# Substitutions in a minibinder against ClpS

The target is the ATP-dependent Clp protease adapter protein ClpS from Rhizobiaceae.

Target sequence: MAKDTVLTPKTVTKPKVEKPRLYKVLLHNDDYTPREFVTIVLKVVFRMSEETGYRVMMTAHKFGSAVVVVCTREIAETKVTEAMDLAKEAGMPLLFTAEPEE

Starting binder sequence: GVPDDEDLEKRYSRRERYEIFLRVAEALKKFIDKFAAETGDKEFIAKMRAFLAGVRALVAYLAQ

Predicted structure:
Amino acid sequence: MAKDTVLTPKTVTKPKVEKPRLYKVLLHNDDYTPREFVTIVLKVVFRMSEETGYRVMMTAHKFGSAVVVVCTREIAETKVTEAMDLAKEAGMPLLFTAEPEE
Amino acid sequence: GVPDDEDLEKRYSRRERYEIFLRVAEALKKFIDKFAAETGDKEFIAKMRAFLAGVRALVAYLAQ
Repeated sequence: MAKDTVLTPKTVTKPKVEKPRLYKVLLHNDDYTPREFVTIVLKVVFRMSEETGYRVMMTAHKFGSAVVVVCTREIAETKVTEAMDLAKEAGMPLLFTAEPEE
Repeated sequence: GVPDDEDLEKRYSRRERYEIFLRVAEALKKFIDKFAAETGDKEFIAKMRAFLAGVRALVAYLAQ
């Protein structure tokens, strides 16, 4: 997609750096973590409604993973850390990752 | 969409469900207390504490 290293048309207004690279936060399915705990994490860490959390959880269940949010790398890493810390405290092997959006 | 509590009832006994949700409630409390110490978003913290109270009510129901 973008091969476009161009921001919106034309406006290179800064040294190169920087359009921010976006990252996907992914929720990965596992066969141990209760579905109700997955939706708790989505509601508490990612502030989803119950309906949205259920749909994201079921997408991961059905397809192996689901996109939770697309954001900057720093925010994605912070949210993954928060979600993973909550899961570890609850004794769950639940996995979130942050991966570049193409 | 509705949460599917039947999945836990098929996989876990009542006692196992109690132990799972007790641990979840404890983990959630620690998370909320840490978040509250790091942020001033009091309205969100209050919502999360109300949600924790709901999880604790489920724990109490399972303890019967």

Every structure and binding effect described here is predicted by computation rather than measured.

## Round 1

What is the binding verdict on changing alanine 27 to leucine?

Unfavorable: predicted binding is weaker. In the binder's second helix, Ala27 rests against target Glu89 and Ala90. With leucine, the complex cannot be modelled reliably, so crowding by the larger side chain is only an inference. The starting design remains the current lead.

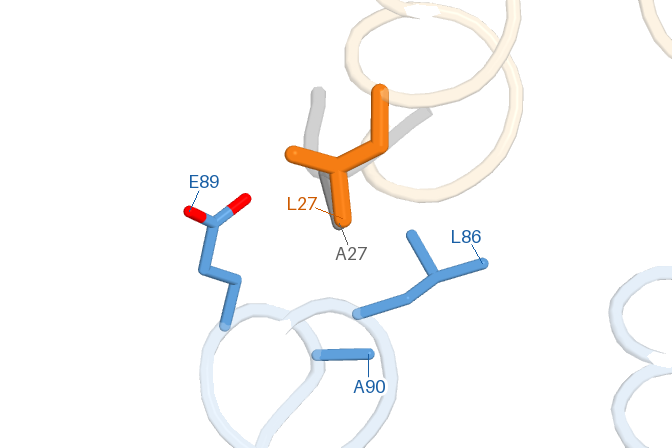
Alanine 27 (gray) to leucine (orange), with target Leu86, Glu89 and Ala90 in blue. These views use one predicted model apiece and draw its polar contacts as dashes; only those that persist from model to model count as bonds in the text.

## Round 2

What does changing methionine 48 to glutamine do to binding?

It impairs predicted binding and is dropped. Met48, in the binder's third helix, lies against target Val44. The variant has no dependable placement, but a polar amide is plausibly a poorer partner for valine than methionine's nonpolar chain.

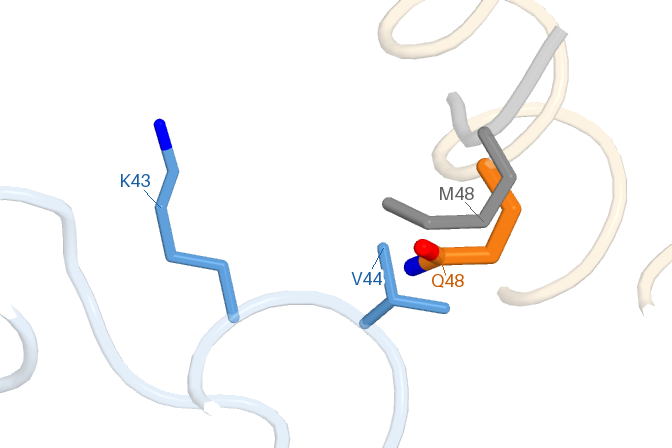
Methionine 48 to glutamine, with target Lys43 and Val44.

## Round 3

Is binding preserved on changing aspartate 7 to tryptophan?

Yes, predicted binding is essentially preserved. Asp7, in the binder's first helix, forms a salt bridge with target Arg35. Tryptophan instead leans on target Pro34 and Arg35, while binder Arg23 gains a hydrogen bond to the backbone of target Ala90. These gains may offset the lost charge pair, and the current lead stands.

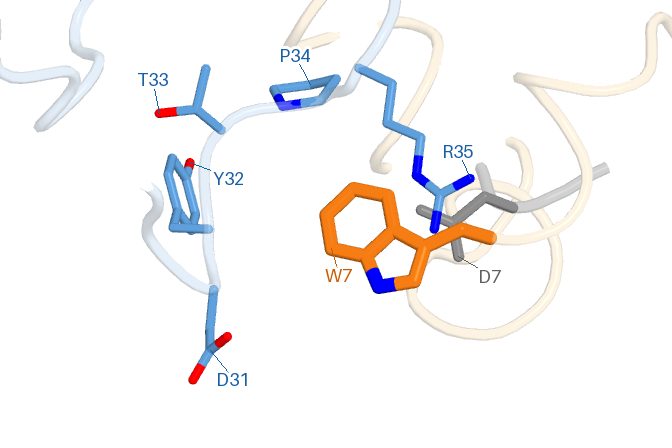
Aspartate 7 to tryptophan, with target Asp31 through Arg35.

## Round 4

Is binding enhanced by changing phenylalanine 31 to asparagine?

No, predicted binding is greatly diminished. From the binder's second helix, Phe31 reaches target Val44, Val45, Glu82 and Leu86. The variant yields no trustworthy arrangement, though short, polar asparagine probably cannot span this largely nonpolar patch. Phenylalanine stays.

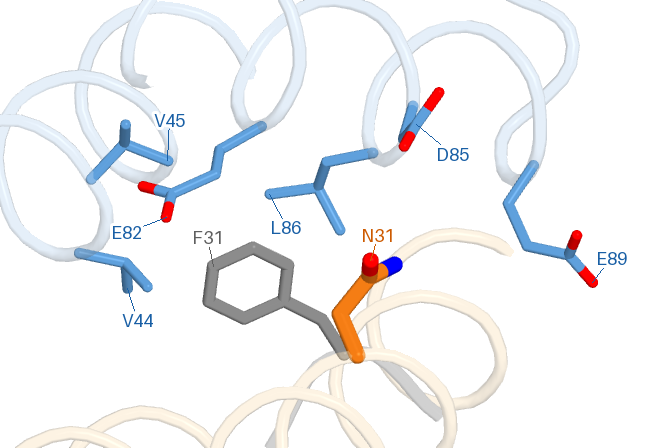
Phenylalanine 31 to asparagine, with target Val44, Val45, Glu82 and Leu86.

## Round 5

What consequence does changing phenylalanine 51 to alanine have for binding?

Predicted binding becomes much stronger, making this variant the current lead. Phe51, in the binder's third helix, presses against target Ile40 and Val44, whereas alanine only grazes Val44. Elsewhere, binder Phe21 gains contact with target Pro34 as binder Leu8 loses it, and binder Arg23 gains a hydrogen bond to the backbone of target Glu89.

The contacts alone do not explain so large a gain. One possibility is that the bulky ring keeps the helices from settling comfortably onto the target.

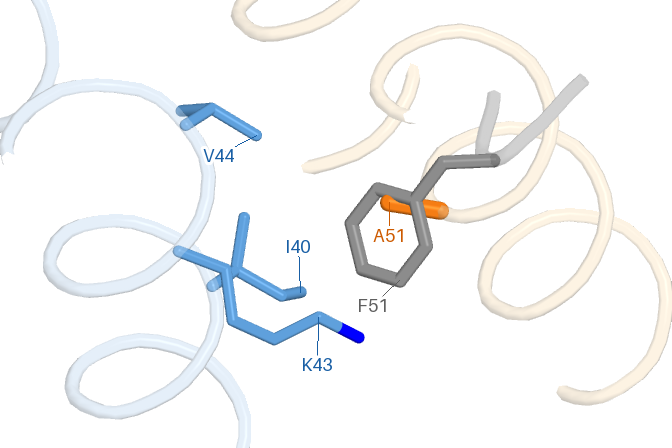
Phenylalanine 51 to alanine, with target Ile40, Lys43 and Val44.

## Round 6

What is the verdict on changing phenylalanine 44 to glutamine?

Indifferent: predicted binding shows no real change. Phe44, in the binder's third helix, contacts target Val44 and Arg47. Glutamine still meets Arg47 and hydrogen-bonds to the Val44 backbone, apparently an even trade. The substitution is not kept.

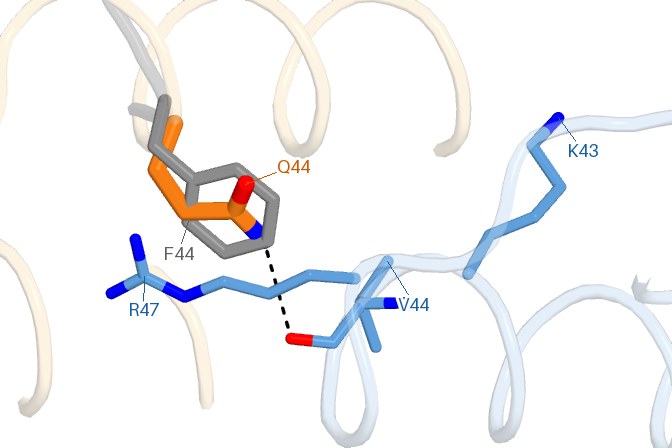
Phenylalanine 44 to glutamine, with target Lys43, Val44 and Arg47.

## Round 7

What does changing valine 2 to phenylalanine do to binding?

It enhances predicted binding and joins the current lead. Val2, in the binder's N-terminal loop, has no lasting target contact. Phenylalanine nestles among target Leu27, Asn29, Asp30, Thr33, Arg35, Val38, Met57, Ala60, His61 and Leu94, and its backbone hydrogen-bonds to Asn29, Asp30, Arg35 and His61. This suggests a pocket that buries the ring while polar groups hold the main chain.

The binder also shifts. Its Gly1 backbone gains a hydrogen bond to target Asp31, and its Pro3 meets target Tyr32 and Thr33. Its Tyr12 loses a hydrogen bond to the Tyr32 backbone, and its Phe21 leaves target Glu36.

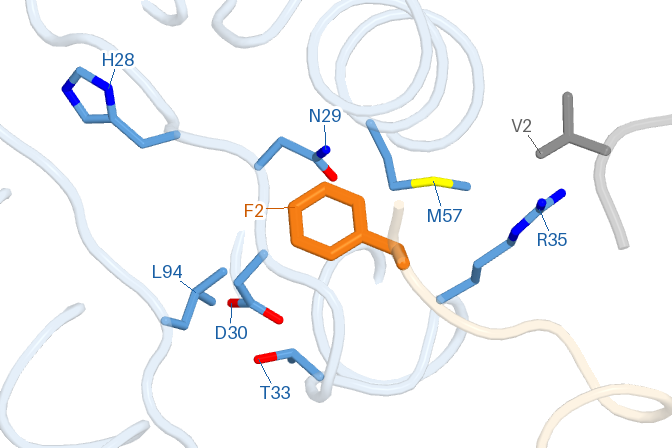
Valine 2 to phenylalanine, with the old binder overlaid on the new pose and target Asn29, Asp30, Met57 and Leu94.

## Round 8

Is binding preserved on changing arginine 23 to glutamine?

Yes, it is predicted to be essentially preserved. In the binder's second helix, both residues hydrogen-bond to the backbone of target Glu89 and touch Ala90, although glutamine loses target Gly91. The positive charge seems dispensable. The current lead keeps arginine.

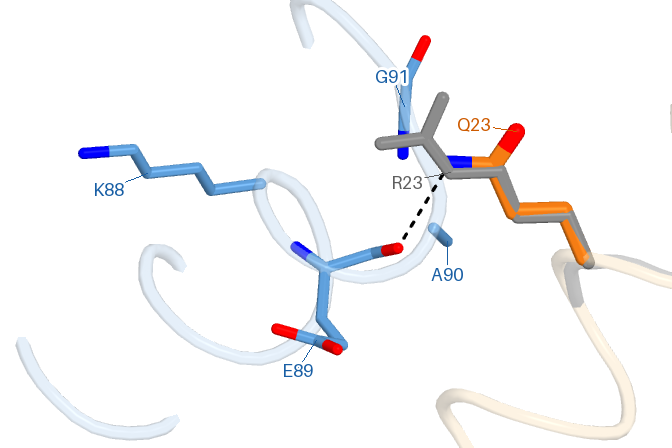
Arginine 23 to glutamine, with target Lys88 through Gly91.

## Round 9

Is binding enhanced by changing phenylalanine 44 to tryptophan?

No, predicted binding is essentially unaltered. Tryptophan retains the contacts with target Val44 and Arg47, reaches target Lys43 and donates a hydrogen bond to the Val44 backbone. The added contacts bring no evident benefit, so phenylalanine remains.

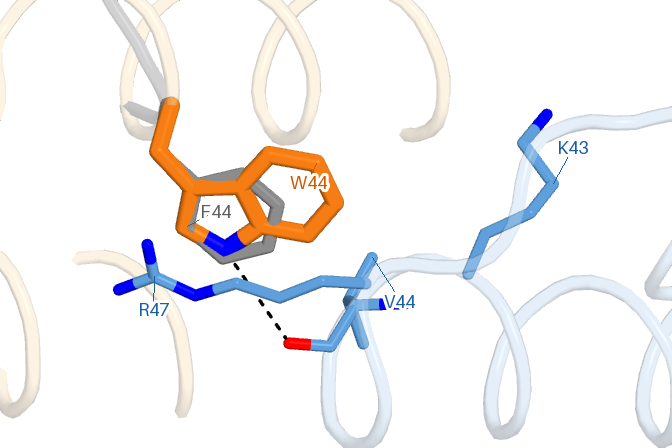
Phenylalanine 44 to tryptophan, with target Lys43, Val44 and Arg47.

## Round 10

What consequence does changing phenylalanine 35 to tyrosine have?

Essentially none for predicted binding. Phe35, in the binder's second helix, only brushes target Arg47, while tyrosine's hydroxyl hydrogen-bonds to it. That bond may merely replace bonds to water. The substitution is set aside.

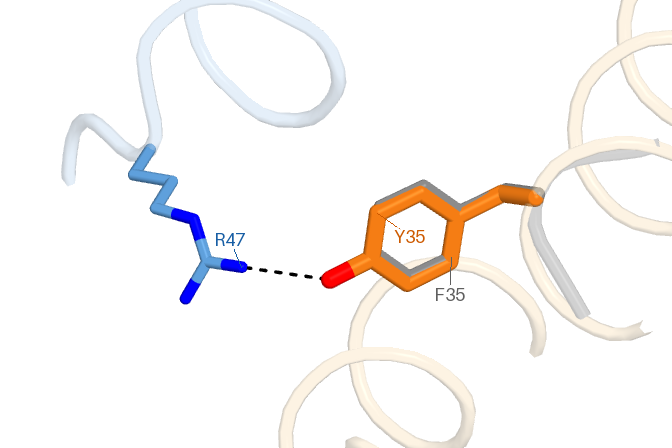
Phenylalanine 35 to tyrosine, with target Arg47.

## Round 11

What is the binding verdict on changing alanine 27 to lysine?

Unfavorable: predicted binding is far weaker, and alanine stays. Where Ala27 fits against target Glu89 and Ala90, lysine meets target Leu95 in a shifted complex. Binder Arg11 and Arg23 lose their hydrogen bonds to the target backbone, binder Phe21 leaves target Pro34, and binder Asp5 approaches the like-charged target Glu36. New contacts from binder Tyr12 to target Asp31 and Tyr32 do not compensate.

Since leucine also fares poorly here, limited room is the likeliest explanation.

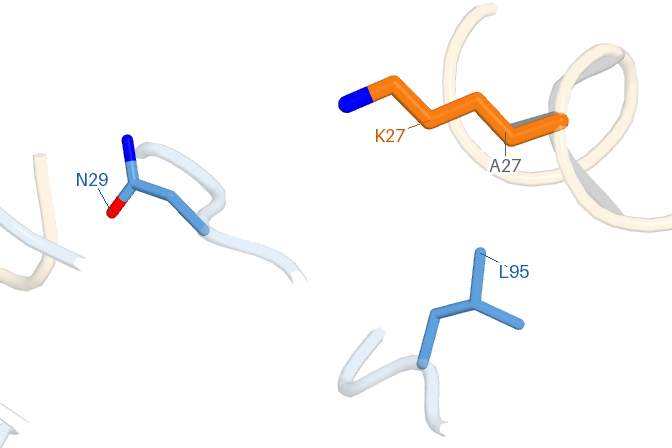
Alanine 27 to lysine, with the old binder overlaid on the new pose and target Asn29 and Leu95.

## Round 12

What does changing phenylalanine 21 to tyrosine do to binding?

It leaves predicted binding about the same. Phe21, in the binder's second helix, sits against target Pro34, while tyrosine only skims Pro34 and Glu36. A snug fit here appears unnecessary. The current lead is unchanged.

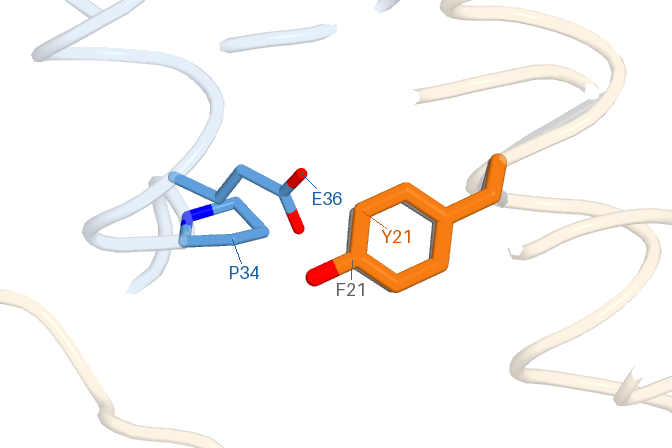
Phenylalanine 21 to tyrosine, with target Pro34 and Glu36.

## Round 13

Is binding preserved on changing lysine 30 to methionine?

Yes, computed binding is essentially preserved. Lys30, in the binder's second helix, lies along target Glu89 and forms a salt bridge with it. Methionine keeps the contact without the charge, suggesting that the bridge adds little. Lysine is retained.

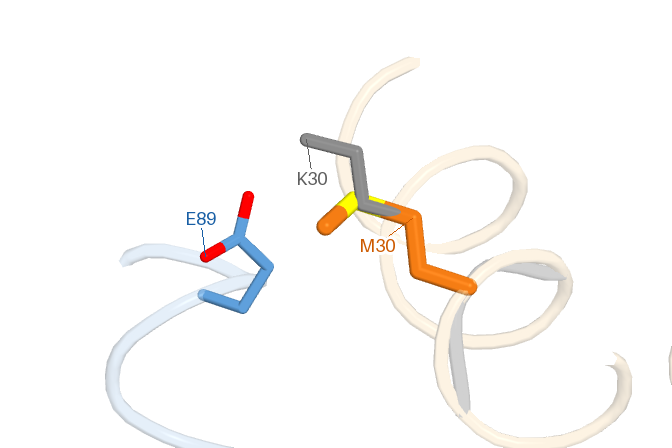
Lysine 30 to methionine, with target Glu89.

## Round 14

Is binding enhanced by changing leucine 8 to valine?

No, predicted binding is essentially unaltered. In the current lead, Leu8 of the first helix again touches target Pro34, and the smaller valine seems to serve equally well. Binder Asp5 nears the like-charged target Glu36, while binder Arg23 gains a hydrogen bond to the backbone of target Lys88. Leucine stays.

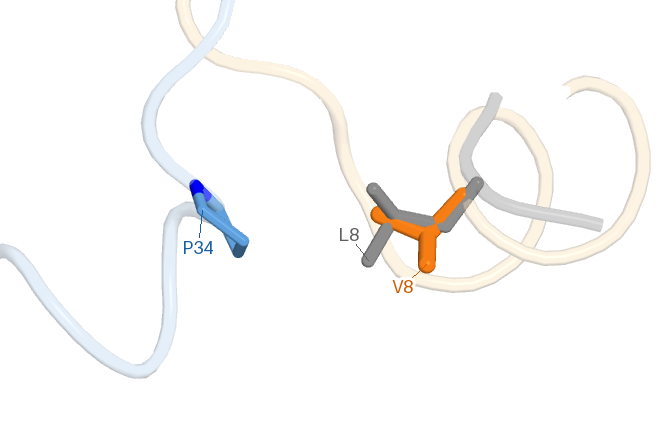
Leucine 8 to valine, with target Pro34.

## Round 15

What consequence does changing phenylalanine 2 to aspartate have?

Predicted binding becomes weaker, so phenylalanine remains. Aspartate gives up the pocket and its hydrogen bonds, making only glancing contact with target Tyr54. A small, charged side chain presumably suits the pocket's nonpolar lining poorly.

The binder shifts, and its Gly1 and Pro3 lose their hold on target Asp31 through Thr33. Binder Arg11, Tyr12 and Phe21 gain contacts with target Asp31, Tyr32 and Glu36, respectively, without making up the loss.

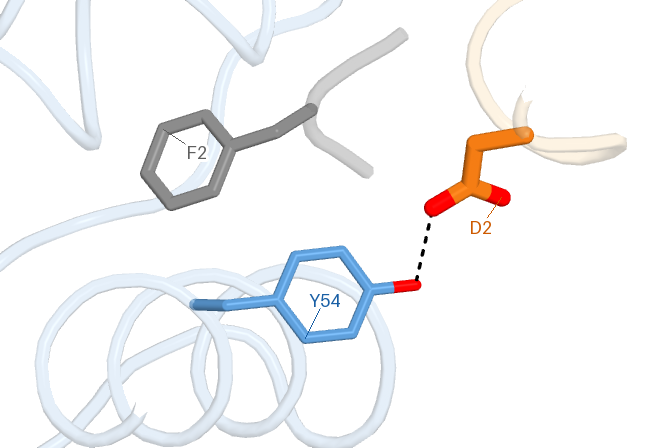
Phenylalanine 2 to aspartate, with the old binder overlaid on the new pose and target Tyr54.

## Round 16

What does changing arginine 23 to lysine do to binding?

It leaves predicted binding effectively unchanged and is not carried forward. Lysine still touches target Ala90 but loses Gly91 and the hydrogen bond to the Glu89 backbone, so that bond also appears dispensable.

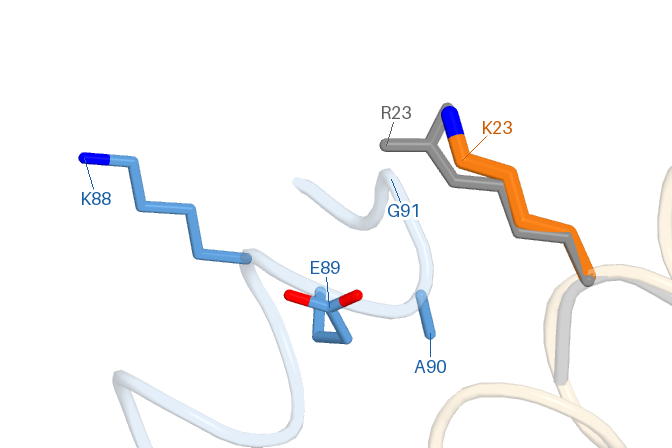
Arginine 23 to lysine, with target Lys88 through Gly91.

## Round 17

Is binding preserved on changing phenylalanine 31 to arginine?

Yes, predicted binding is essentially preserved. Binder Phe31 covers target Val44, Val45 and Leu86. Arginine keeps the Val45 and Leu86 contacts, hydrogen-bonds to the Val44 backbone and forms a salt bridge with target Glu82. Unlike asparagine, it has a long stem that can plausibly stand in for the ring. The current lead keeps phenylalanine.

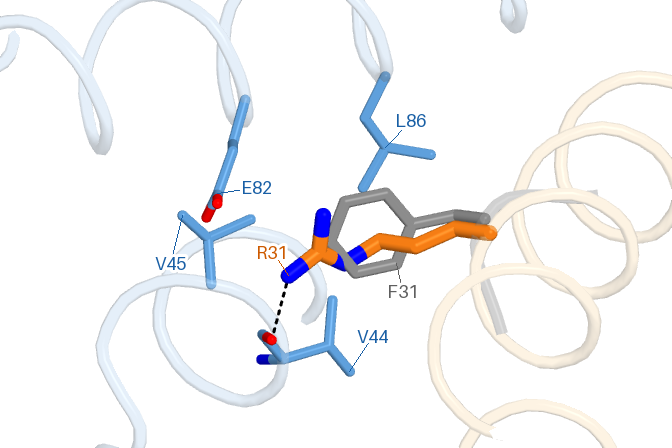
Phenylalanine 31 to arginine, with target Val44, Val45, Glu82 and Leu86.

## What the predictions favor

The best design combines phenylalanine 51 to alanine with valine 2 to phenylalanine. Its interface is confidently modelled, and its predicted binding is far stronger than the starting design's.

Final binder sequence: GFPDDEDLEKRYSRRERYEIFLRVAEALKKFIDKFAAETGDKEFIAKMRAALAGVRALVAYLAQ

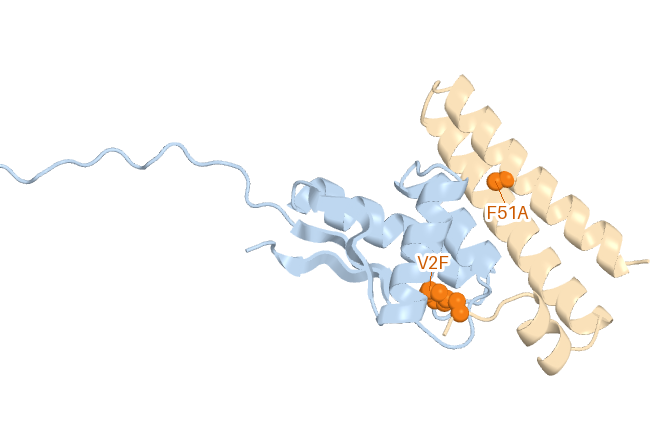
The final complex, with the target pale blue, the binder pale orange and the substituted side chains as orange spheres.

The predictions favor phenylalanine at binder position 2, with its ring among target Leu27, Val38, Met57 and Leu94 and its backbone hydrogen-bonded. Along the helices, they favor a large side chain at position 31 that reaches target Val45 and Leu86, nonpolar methionine at 48 against target Val44, and small alanines at 27 and 51.

They disfavor bulk at 27 and 51, aspartate at 2, asparagine at 31 and glutamine at 48. Binder positions 7, 8, 21, 23, 30, 35 and 44 tolerate the substitutions tried, and extra hydrogen bonds there bring no predicted gain.